# A nanobody against a GYD family protein

A lysine projects from a helix of the target, a GYD family protein from Bradyrhizobium, offering a binder both a hydrocarbon stem to lie against and a charged tip to pair with. The site around it spans this helix and a neighbouring strand.

Target sequence: MKYVLLGNLSPEWASRQSERIGKAKARLDNLGIKIESIHYTQGYYDFVDVIDAPNAEAVLAFSVWYSTQGLGRIQSMPAFDAKSFETAIKNAAG

Starting nanobody: QVQLVETGGGLVQAGGSLRLSCAASGNISRFDVLGWYRQAPGKQRELVAAITSNGGTIYADSVQGRFTISRDNAKNAVYLQMNSLTPEDTAVYFCNAFLILSGSLFGVADYWGQGTQVTVSS

Backbone model:
């Protein structure tokens, strides 16, 4: 299942990209989460990732770990393709 | 496309040492993270050690102080020196190389080797 992650980097870790990525990659692999893309953004959020996770609990585990390690904070959003969204429109219409 | 080939596995007695090698078919200096993972029968694959592009290292708690990851960019190789081995270290060991793509190429490149068996007998 796809998720979009919106993240903020802690001031301590913002410039430590190689180390931060290494730690995060290892944790995601242990949780069975595959990274599809990583982008760094300018604005309120510092990065946007697209991931494929086995379930929402794995994404929660990653988000909690990220915060407890002091790397930053993550919001996660389930992501749906256009076909799934069209089905939701039809279901909402009743 | 990068291929990763692990060598150096085998049977060793407890307390012994092994050195695993991972030969890459391409330039390893471009990868953001290079690593060794292991998977014991009936268990999930877990991180053993990782080395970043700037030389930083990450170790699993269970191997800290006993294992050392290193790389040789000129030889396109990643190594895992394993000392003071115990039967708990018995697993298939996998090499991994990870790159965040740049420019008009979006996404990541995540390459895995086929693995090498390490068996530690008591």
């Amino acid at each position: 299942m796809k998720y979009v992650l919106l993240g903020n980097l802690s001031p301590e870790w913002a410039s430590r990209q190689s180390e931060r990525i290494g730690k995060a990659k290892a944790r995601l692999d242990n949780l069975g989460i595959k990274i599809e893309s990583i982008h760094y953004t300018q604005g309120y959020y510092d990065f946007v990732d697209v991931i494929d996770a086995p379930n929402a609990e794995a994404v929660l585990a990653f988000s909690v770990w990220y915060s407890t390690q002091g790397l930053g904070r993550i919001q996660s959003m389930p992501a749906f393709d256009a076909k799934s969204f069209e089905t939701a429109i039809k279901n909402a219409a009743g | 496309q990068v291929q990763l080939v692990e060598t150096g596995g085998g049977l060793v007695q407890a307390g012994g040492s092994l050195r695993l090698s991972c030969a890459a078919s391409g330039n390893i200096s471009r990868f953001d993270v290079l690593g060794w993972y292991r998977q014991a029968p009936g268990k999930q694959r877990e991180l053993v050690a990782a080395i970043t592009s700037n030389g930083g290292t990450i170790y699993a708690d269970s191997v800290q102080g006993r294992f050392t990851i290193s790389r040789d960019n000129a030889k396109n190789a990643v190594y895992l020196q394993m000392n003071s081995l115990t039967p708990e270290d018995t697993a298939v060991y996998f090499c991994n190389a990870f790159l965040i793509l740049s420019g008009s190429l979006f996404g990541v490149a995540d390459y895995w080797g086929q693995g090498t068996q390490v068996t530690v007998s008591s």

Every structure and binding outcome here comes from computation, not from experiment. Residues are numbered sequentially along each chain, not by an antibody scheme.

In the starting model this lysine, target K25, meets N96, F98 and D110 of the binder's CDR3 loop. CDR3 also reaches the strand, while CDR1, CDR2 and the framework line the helix. Each round edits the parent, meaning the best binder so far.

## Round 1: F98P

Binder F98 lies against target I21, K25 and I35. The predicted annotation for F98P is strongly affinity-reducing. No reliable complex emerges. Proline removes the aromatic surface and constrains the backbone, and either change could unseat CDR3.

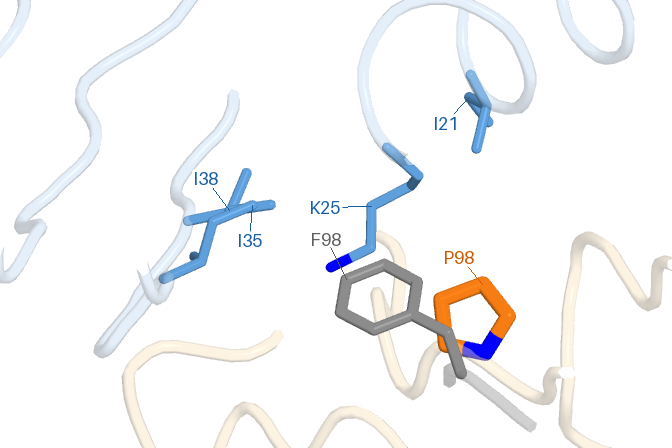
F98P near target I21, K25, I35 and I38, with the old side chain gray, the new one orange and target residues blue. Each close-up shows one of several predicted models, with close polar atoms joined by dashes; the text follows the consensus of the predictions, so the two can differ.

## Round 2: V33W, N54H and G107Q

In CDR1, V33 rests on target I21 and G22. N54 in CDR2 grazes target S18, and G107 in CDR3 skims target E36 and S37. On this prediction, the three edits would make binding weaker.

W33 meets target G22 and K25, H54 settles against target S18, and Q107 stays peripheral. Backbone hydrogen bonds form to the strand, but binder I58 leaves the helix. The bulky tryptophan may be wedging the surfaces apart, although its effect is not isolated.

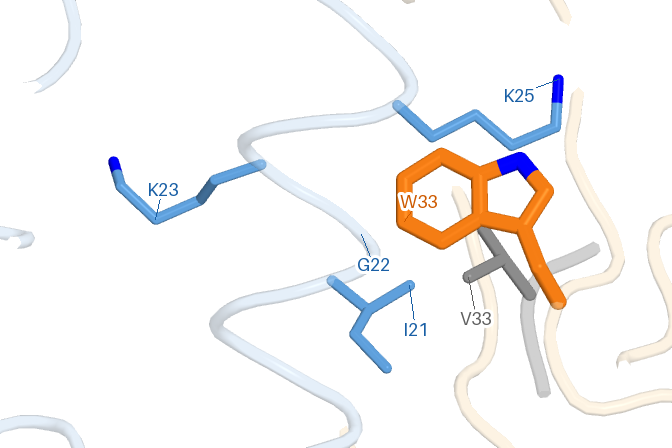
V33W beside target I21, G22, K23 and K25.

## Round 3: T52W and I100D

T52 in CDR2 touches target S18, and I100 in CDR3 spans target I21 and I38. Applied to this binder, the pair is predicted to be detrimental to binding. The binder's placement becomes uncertain. Burying a carboxylate between isoleucines is a plausible cost, as is crowding by tryptophan.

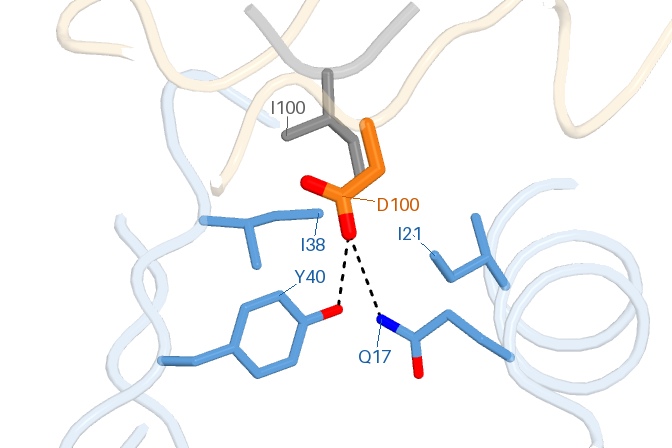
I100D with target Q17, I21, I38 and Y40.

## Round 4: S53R

S53 in CDR2 hydrogen-bonds to target S18. The S53R variant is expected to bind about as well as the parent. Arginine merely brushes that serine, suggesting that the hydrogen bond is dispensable. The edit is not kept.

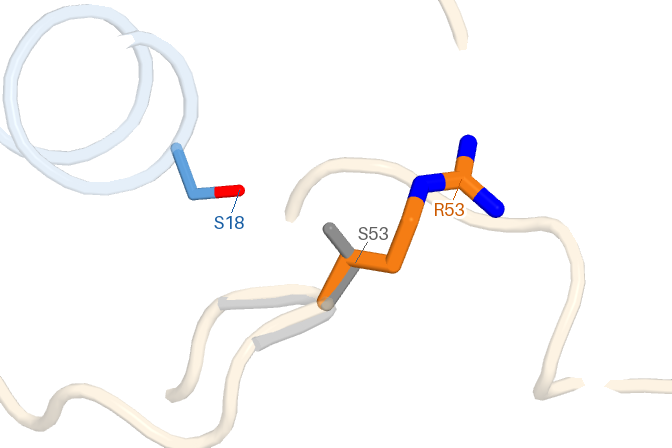
S53R beside target S18.

## Round 5: T52H, S53T and F98Y

Binder T52 and S53 both contact target S18, while F98 covers target I21, K25 and I35. The computed annotation for this set is strongly affinity-reducing. The model finds no dependable docking. Tyrosine's hydroxyl may suit the largely nonpolar patch poorly, but the CDR2 edits could share the blame.

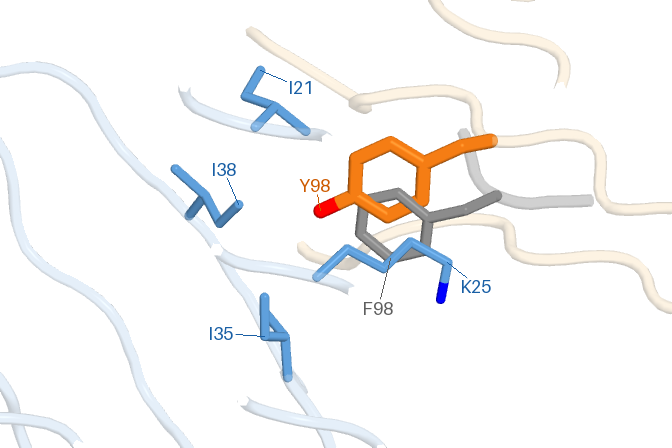
F98Y with target I21, K25, I35 and I38.

## Round 6: I58L and V108T

I58 in CDR2 lies on target G22 and K23, and V108 in CDR3 on target I35 and I38. On this prediction, the pair would make binding weaker. The new contacts cannot be trusted. Leucine remains hydrophobic, so suspicion falls more on threonine, which brings a hydroxyl to the strand's isoleucines.

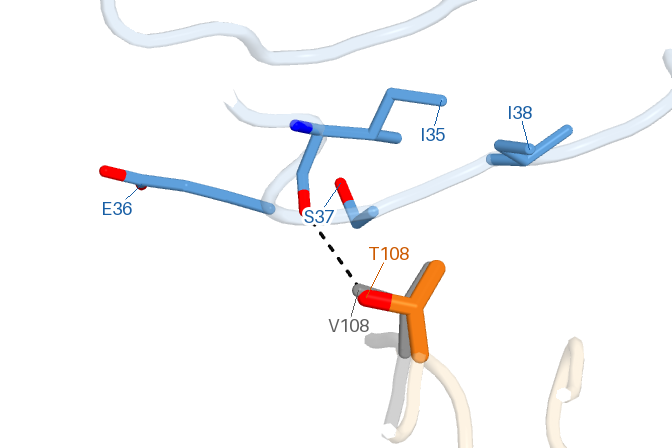
V108T along target I35, E36, S37 and I38.

## Round 7: F98S, G107D and D110N

Binder F98 contacts target I21, K25 and I35, and G107 skirts the strand. Binder D110 forms a salt bridge with target K25, close to the like charge of target D29. Together, these edits are predicted to be severely detrimental to binding.

No convincing arrangement is found. The lysine would lose its aromatic cover and its countercharge at once, and D107 would bring an acid near target E36.

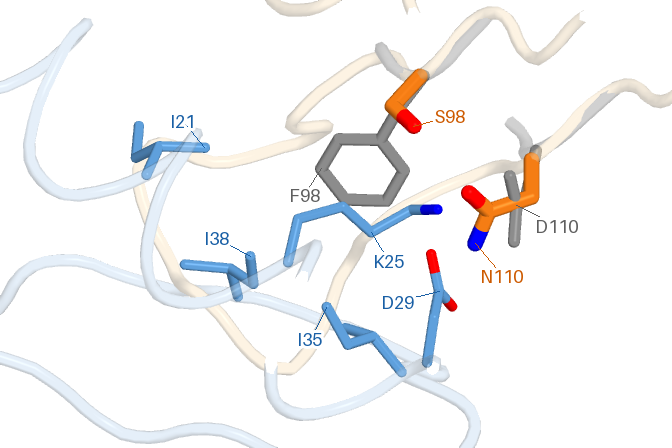
F98S and D110N laid onto the parent's pose, with target I21, K25, D29, I35 and I38.

## Round 8: V33L and N54D

The parent is still the starting design, with V33 on target I21 and G22, and N54 just reaching target S18. The V33L/N54D variant is predicted to bind more avidly, and it becomes the parent.

L33 keeps valine's contacts and extends to target K25, while D54 remains marginal. Binder Y37 gains target A26, and R45 replaces L47 in the backbone hydrogen bond to target N30. Binder S53 releases target S18, and I58 releases target K23. Leucine may fill the space over the helix better, though neither edit is tested alone.

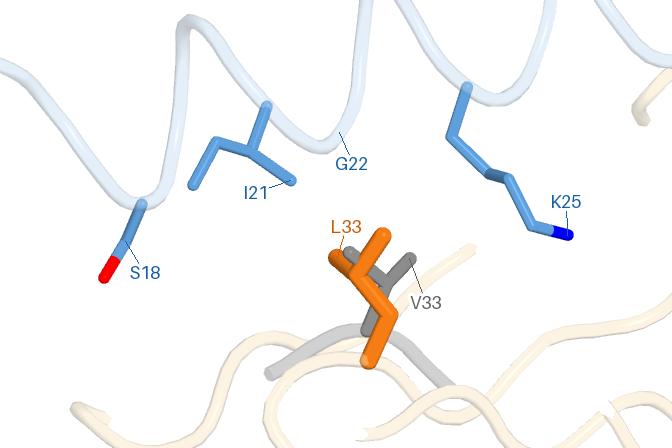
V33L with target S18, I21, G22 and K25.

## Round 9: I58L, L105S and F106Y

Binder I58 now rests on target G22. In CDR3, L105 has no lasting contact and F106 leans on target H39. The predicted annotation for the set is affinity-neutral, so the parent stands.

L58 adds target K23, Y106 keeps target H39 and pairs its backbone with that of target I38, and S105 stays free. Binder V108 loses a contact with target E36. These small changes may offset one another.

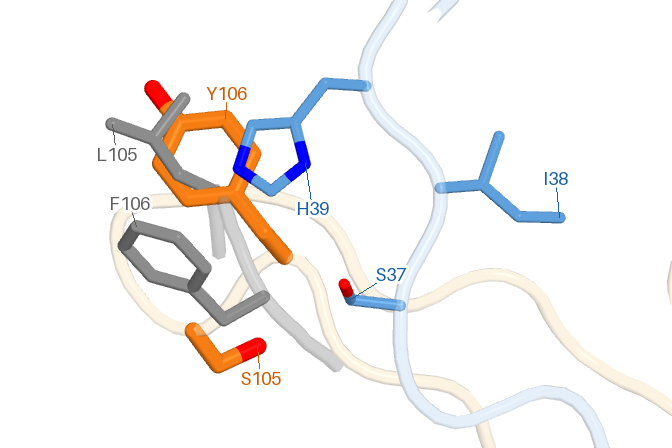
F106Y and L105S with target S37, I38 and H39.

## Round 10: L33R and I58S

Binder L33 covers target I21, G22 and K25, and I58 shares that glycine. On this prediction, the pair would leave binding about the same, and it is not kept.

R33 retains only target G22, S58 disengages, and binder Y37 and T52 lose some packing. Framework Q44 and R45 gain contacts with target N30 and D29 respectively, which may compensate.

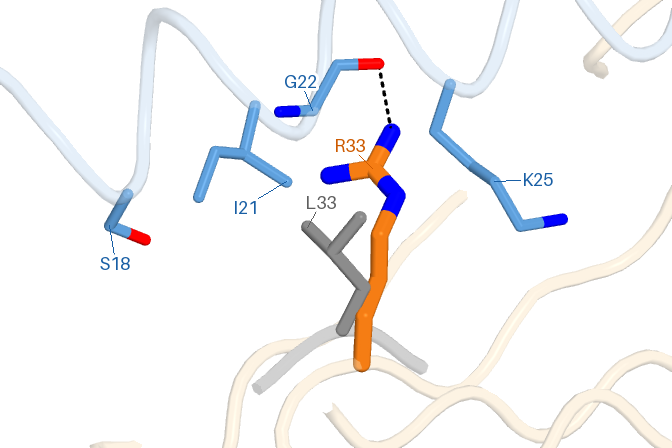
L33R with target S18, I21, G22 and K25.

## Round 11: G56K

G56 in CDR2 makes no persistent contact with the target. Applied to this binder, G56K is predicted to be neutral for binding, leaving the parent unchanged. The new lysine grazes target S18, and binder D54 gains a hydrogen bond to that serine. At an interface edge, such a bond may do little more than replace one to water.

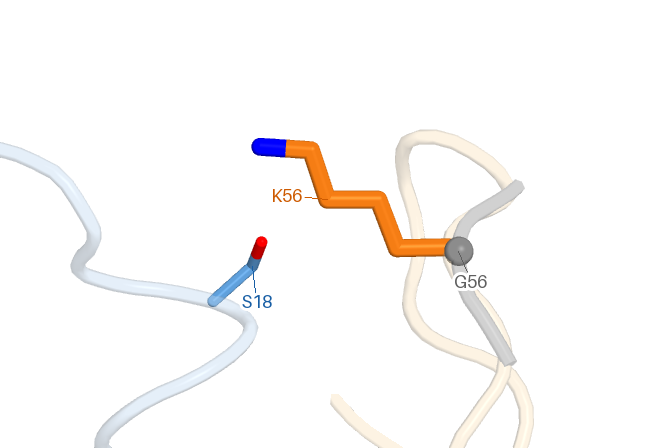
G56K near target S18.

## Round 12: L99R

Binder L99 sits between two contacting CDR3 residues without engaging the target itself. The L99R variant is expected to bind about as well as the parent and is set aside. Arginine finds no partner either, probably because this side chain points away from the site.

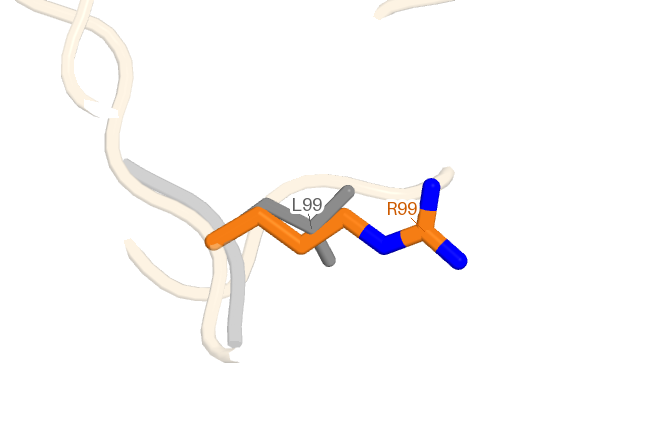
L99R, with no target residue close enough to draw.

## Round 13: L105V

Binder L105 has no regular partner on the target. The computed annotation for L105V is affinity-neutral, and leucine stays. Valine is equally unengaged, so the shorter side chain apparently gives up no packing.

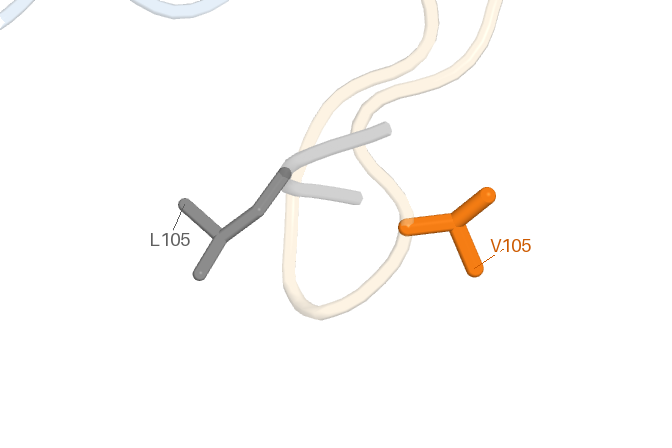
L105V, with the parent laid onto the new pose and no target residue within drawing range.

## Round 14: L105D

The same unengaged leucine becomes aspartate. On this prediction, L105D would make binding stronger, and it joins the parent.

D105 makes no stable target contact, but neighbouring F106 gains a backbone-to-backbone hydrogen bond with target I38, while binder V108 leaves target E36. Aspartate may favor a loop shape that meets the strand. The same contact changes accompany the neutral outcome of round 9, however, so they do not fully explain the gain.

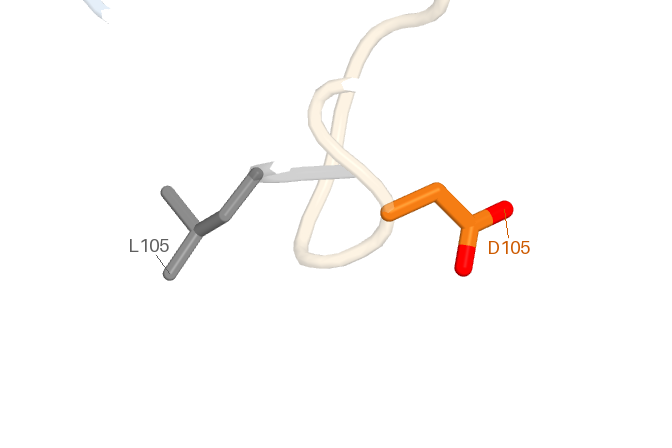
L105D, with the parent laid onto the new pose and no target residue near enough to show.

## Round 15: D54T

Binder D54 only skims target S18. Applied to this binder, D54T is predicted to be detrimental to binding. Threonine touches the serine just as lightly, but binder L33 loses target I21 and R45 loses its backbone hydrogen bond to target N30. Aspartate may therefore help indirectly to seat the binder along the helix.

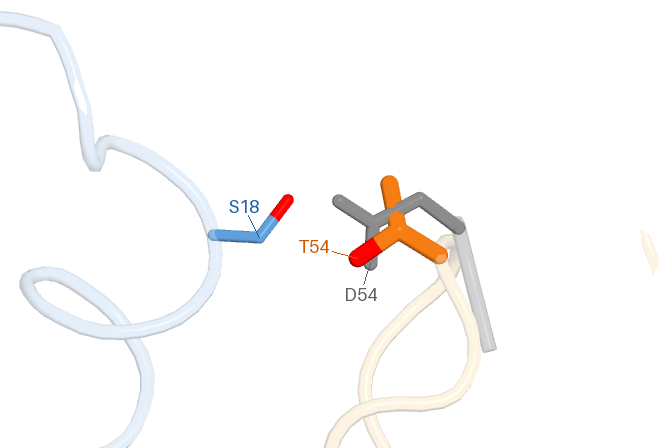
D54T beside target S18.

## Round 16: N96F and G107F

Binder N96 hydrogen-bonds to target K25, and G107 passes lightly over target E36 and S37. The double variant is predicted to bind far less avidly than the parent. No trustworthy complex results. Phenylalanine cannot replace the amide's hydrogen bond, and a ring at binder position 107 may crowd the strand or distort the loop.

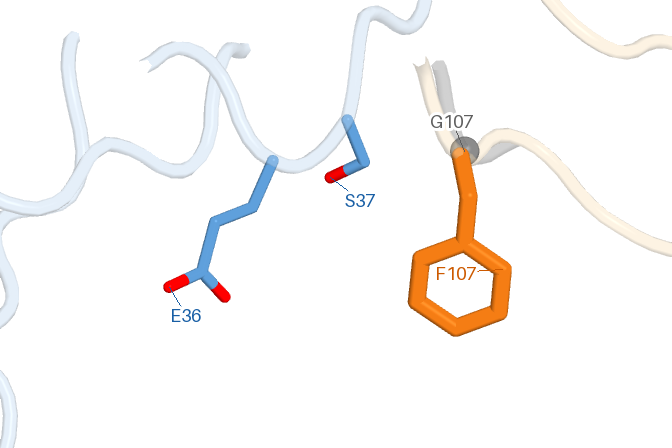
G107F beside target E36 and S37.

## Round 17: L33K, V108I and D110E

Binder L33 lies over target I21, G22 and K25, V108 touches target I35 and I38, and D110 pairs with target K25. The predicted annotation for the three edits is strongly affinity-reducing.

I108 and E110 preserve the old contacts, but the binder shifts. K33 lies on target K25 and A26, binder D32 takes up target S18, and framework contacts with target A26 and N30 are lost. Repulsion between the lysines is possible, yet arginine is tolerated in round 10, so the added length at binder positions 108 and 110 may also matter.

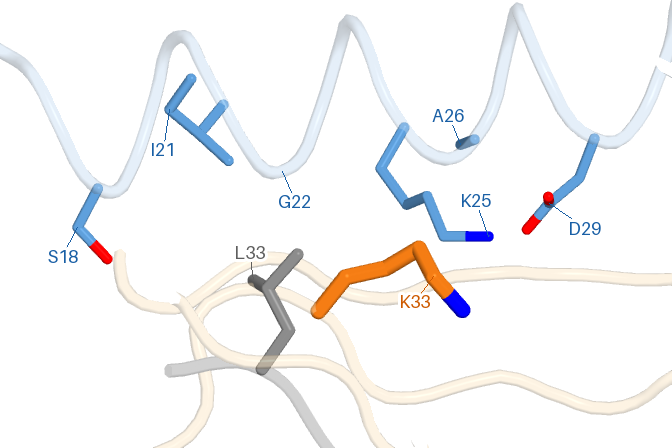
L33K with target S18, I21, G22, K25, A26 and D29.

## Round 18: G56K, I58L and L99R

Binder G56 and L99 lack consistent contacts, and I58 rests on target G22. On this prediction, the three edits would make binding stronger, and all are kept.

K56 brushes target S18 and E19, L58 stays on target G22, and R99 remains free. None of these edits features in an earlier improvement, so the combination, or the presence of binder D105, may matter. Attraction between K56 and target E19 is conceivable, but the contacts offer no clear explanation.

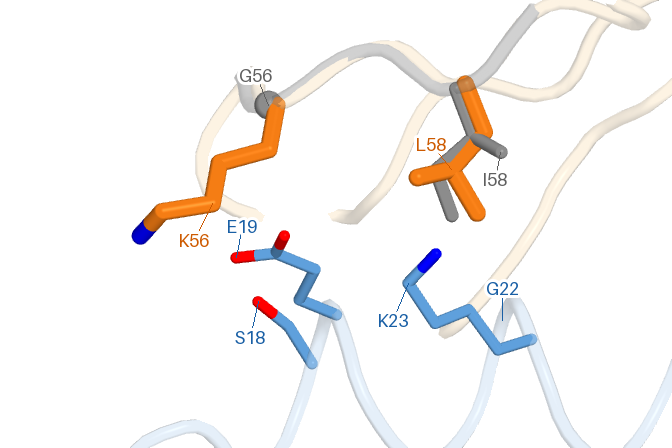
I58L and G56K with target S18, E19, G22 and K23.

## What this target wants from a binder

The best design comes from round 18. It carries V33L, N54D, G56K, I58L, L99R and L105D, and is predicted to bind far better than the starting nanobody, with a confidently modelled interface.

Final sequence: QVQLVETGGGLVQAGGSLRLSCAASGNISRFDLLGWYRQAPGKQRELVAAITSDGKTLYADSVQGRFTISRDNAKNAVYLQMNSLTPEDTAVYFCNAFRILSGSDFGVADYWGQGTQVTVSS

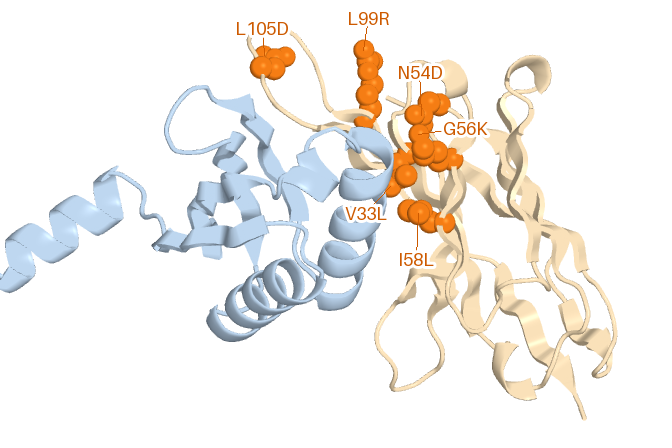
The final complex, with the target pale blue, the binder pale orange and side chains that differ from the start as orange spheres.

The predictions favor a binder that satisfies both parts of target K25: nonpolar L33 and aromatic F98 for packing, and the amide of N96 and carboxylate of D110 for a hydrogen bond and a salt bridge. Alongside, they favor aliphatic I100 and V108 over target I21, I35 and I38, and an aromatic residue at binder position 106 that lies on target H39 and pairs its backbone with the strand.

The unedited framework residues Y37, R45, L47 and W112 hold the helix around target A26, D29 and N30. Toward its other end, binder T52 and D54 meet target S18, and L58 covers target G22. Single edits support aspartate over threonine at binder position 54, and over leucine or valine at 105, even though that residue has no lasting target contact.

The predictions disfavor replacing binder F98, since every variant that does so fares far worse. On the less direct evidence of combined edits, they also disfavor polar side chains at binder positions 100 and 108, large rings at 33, 52, 96 and 107, and changes to D110.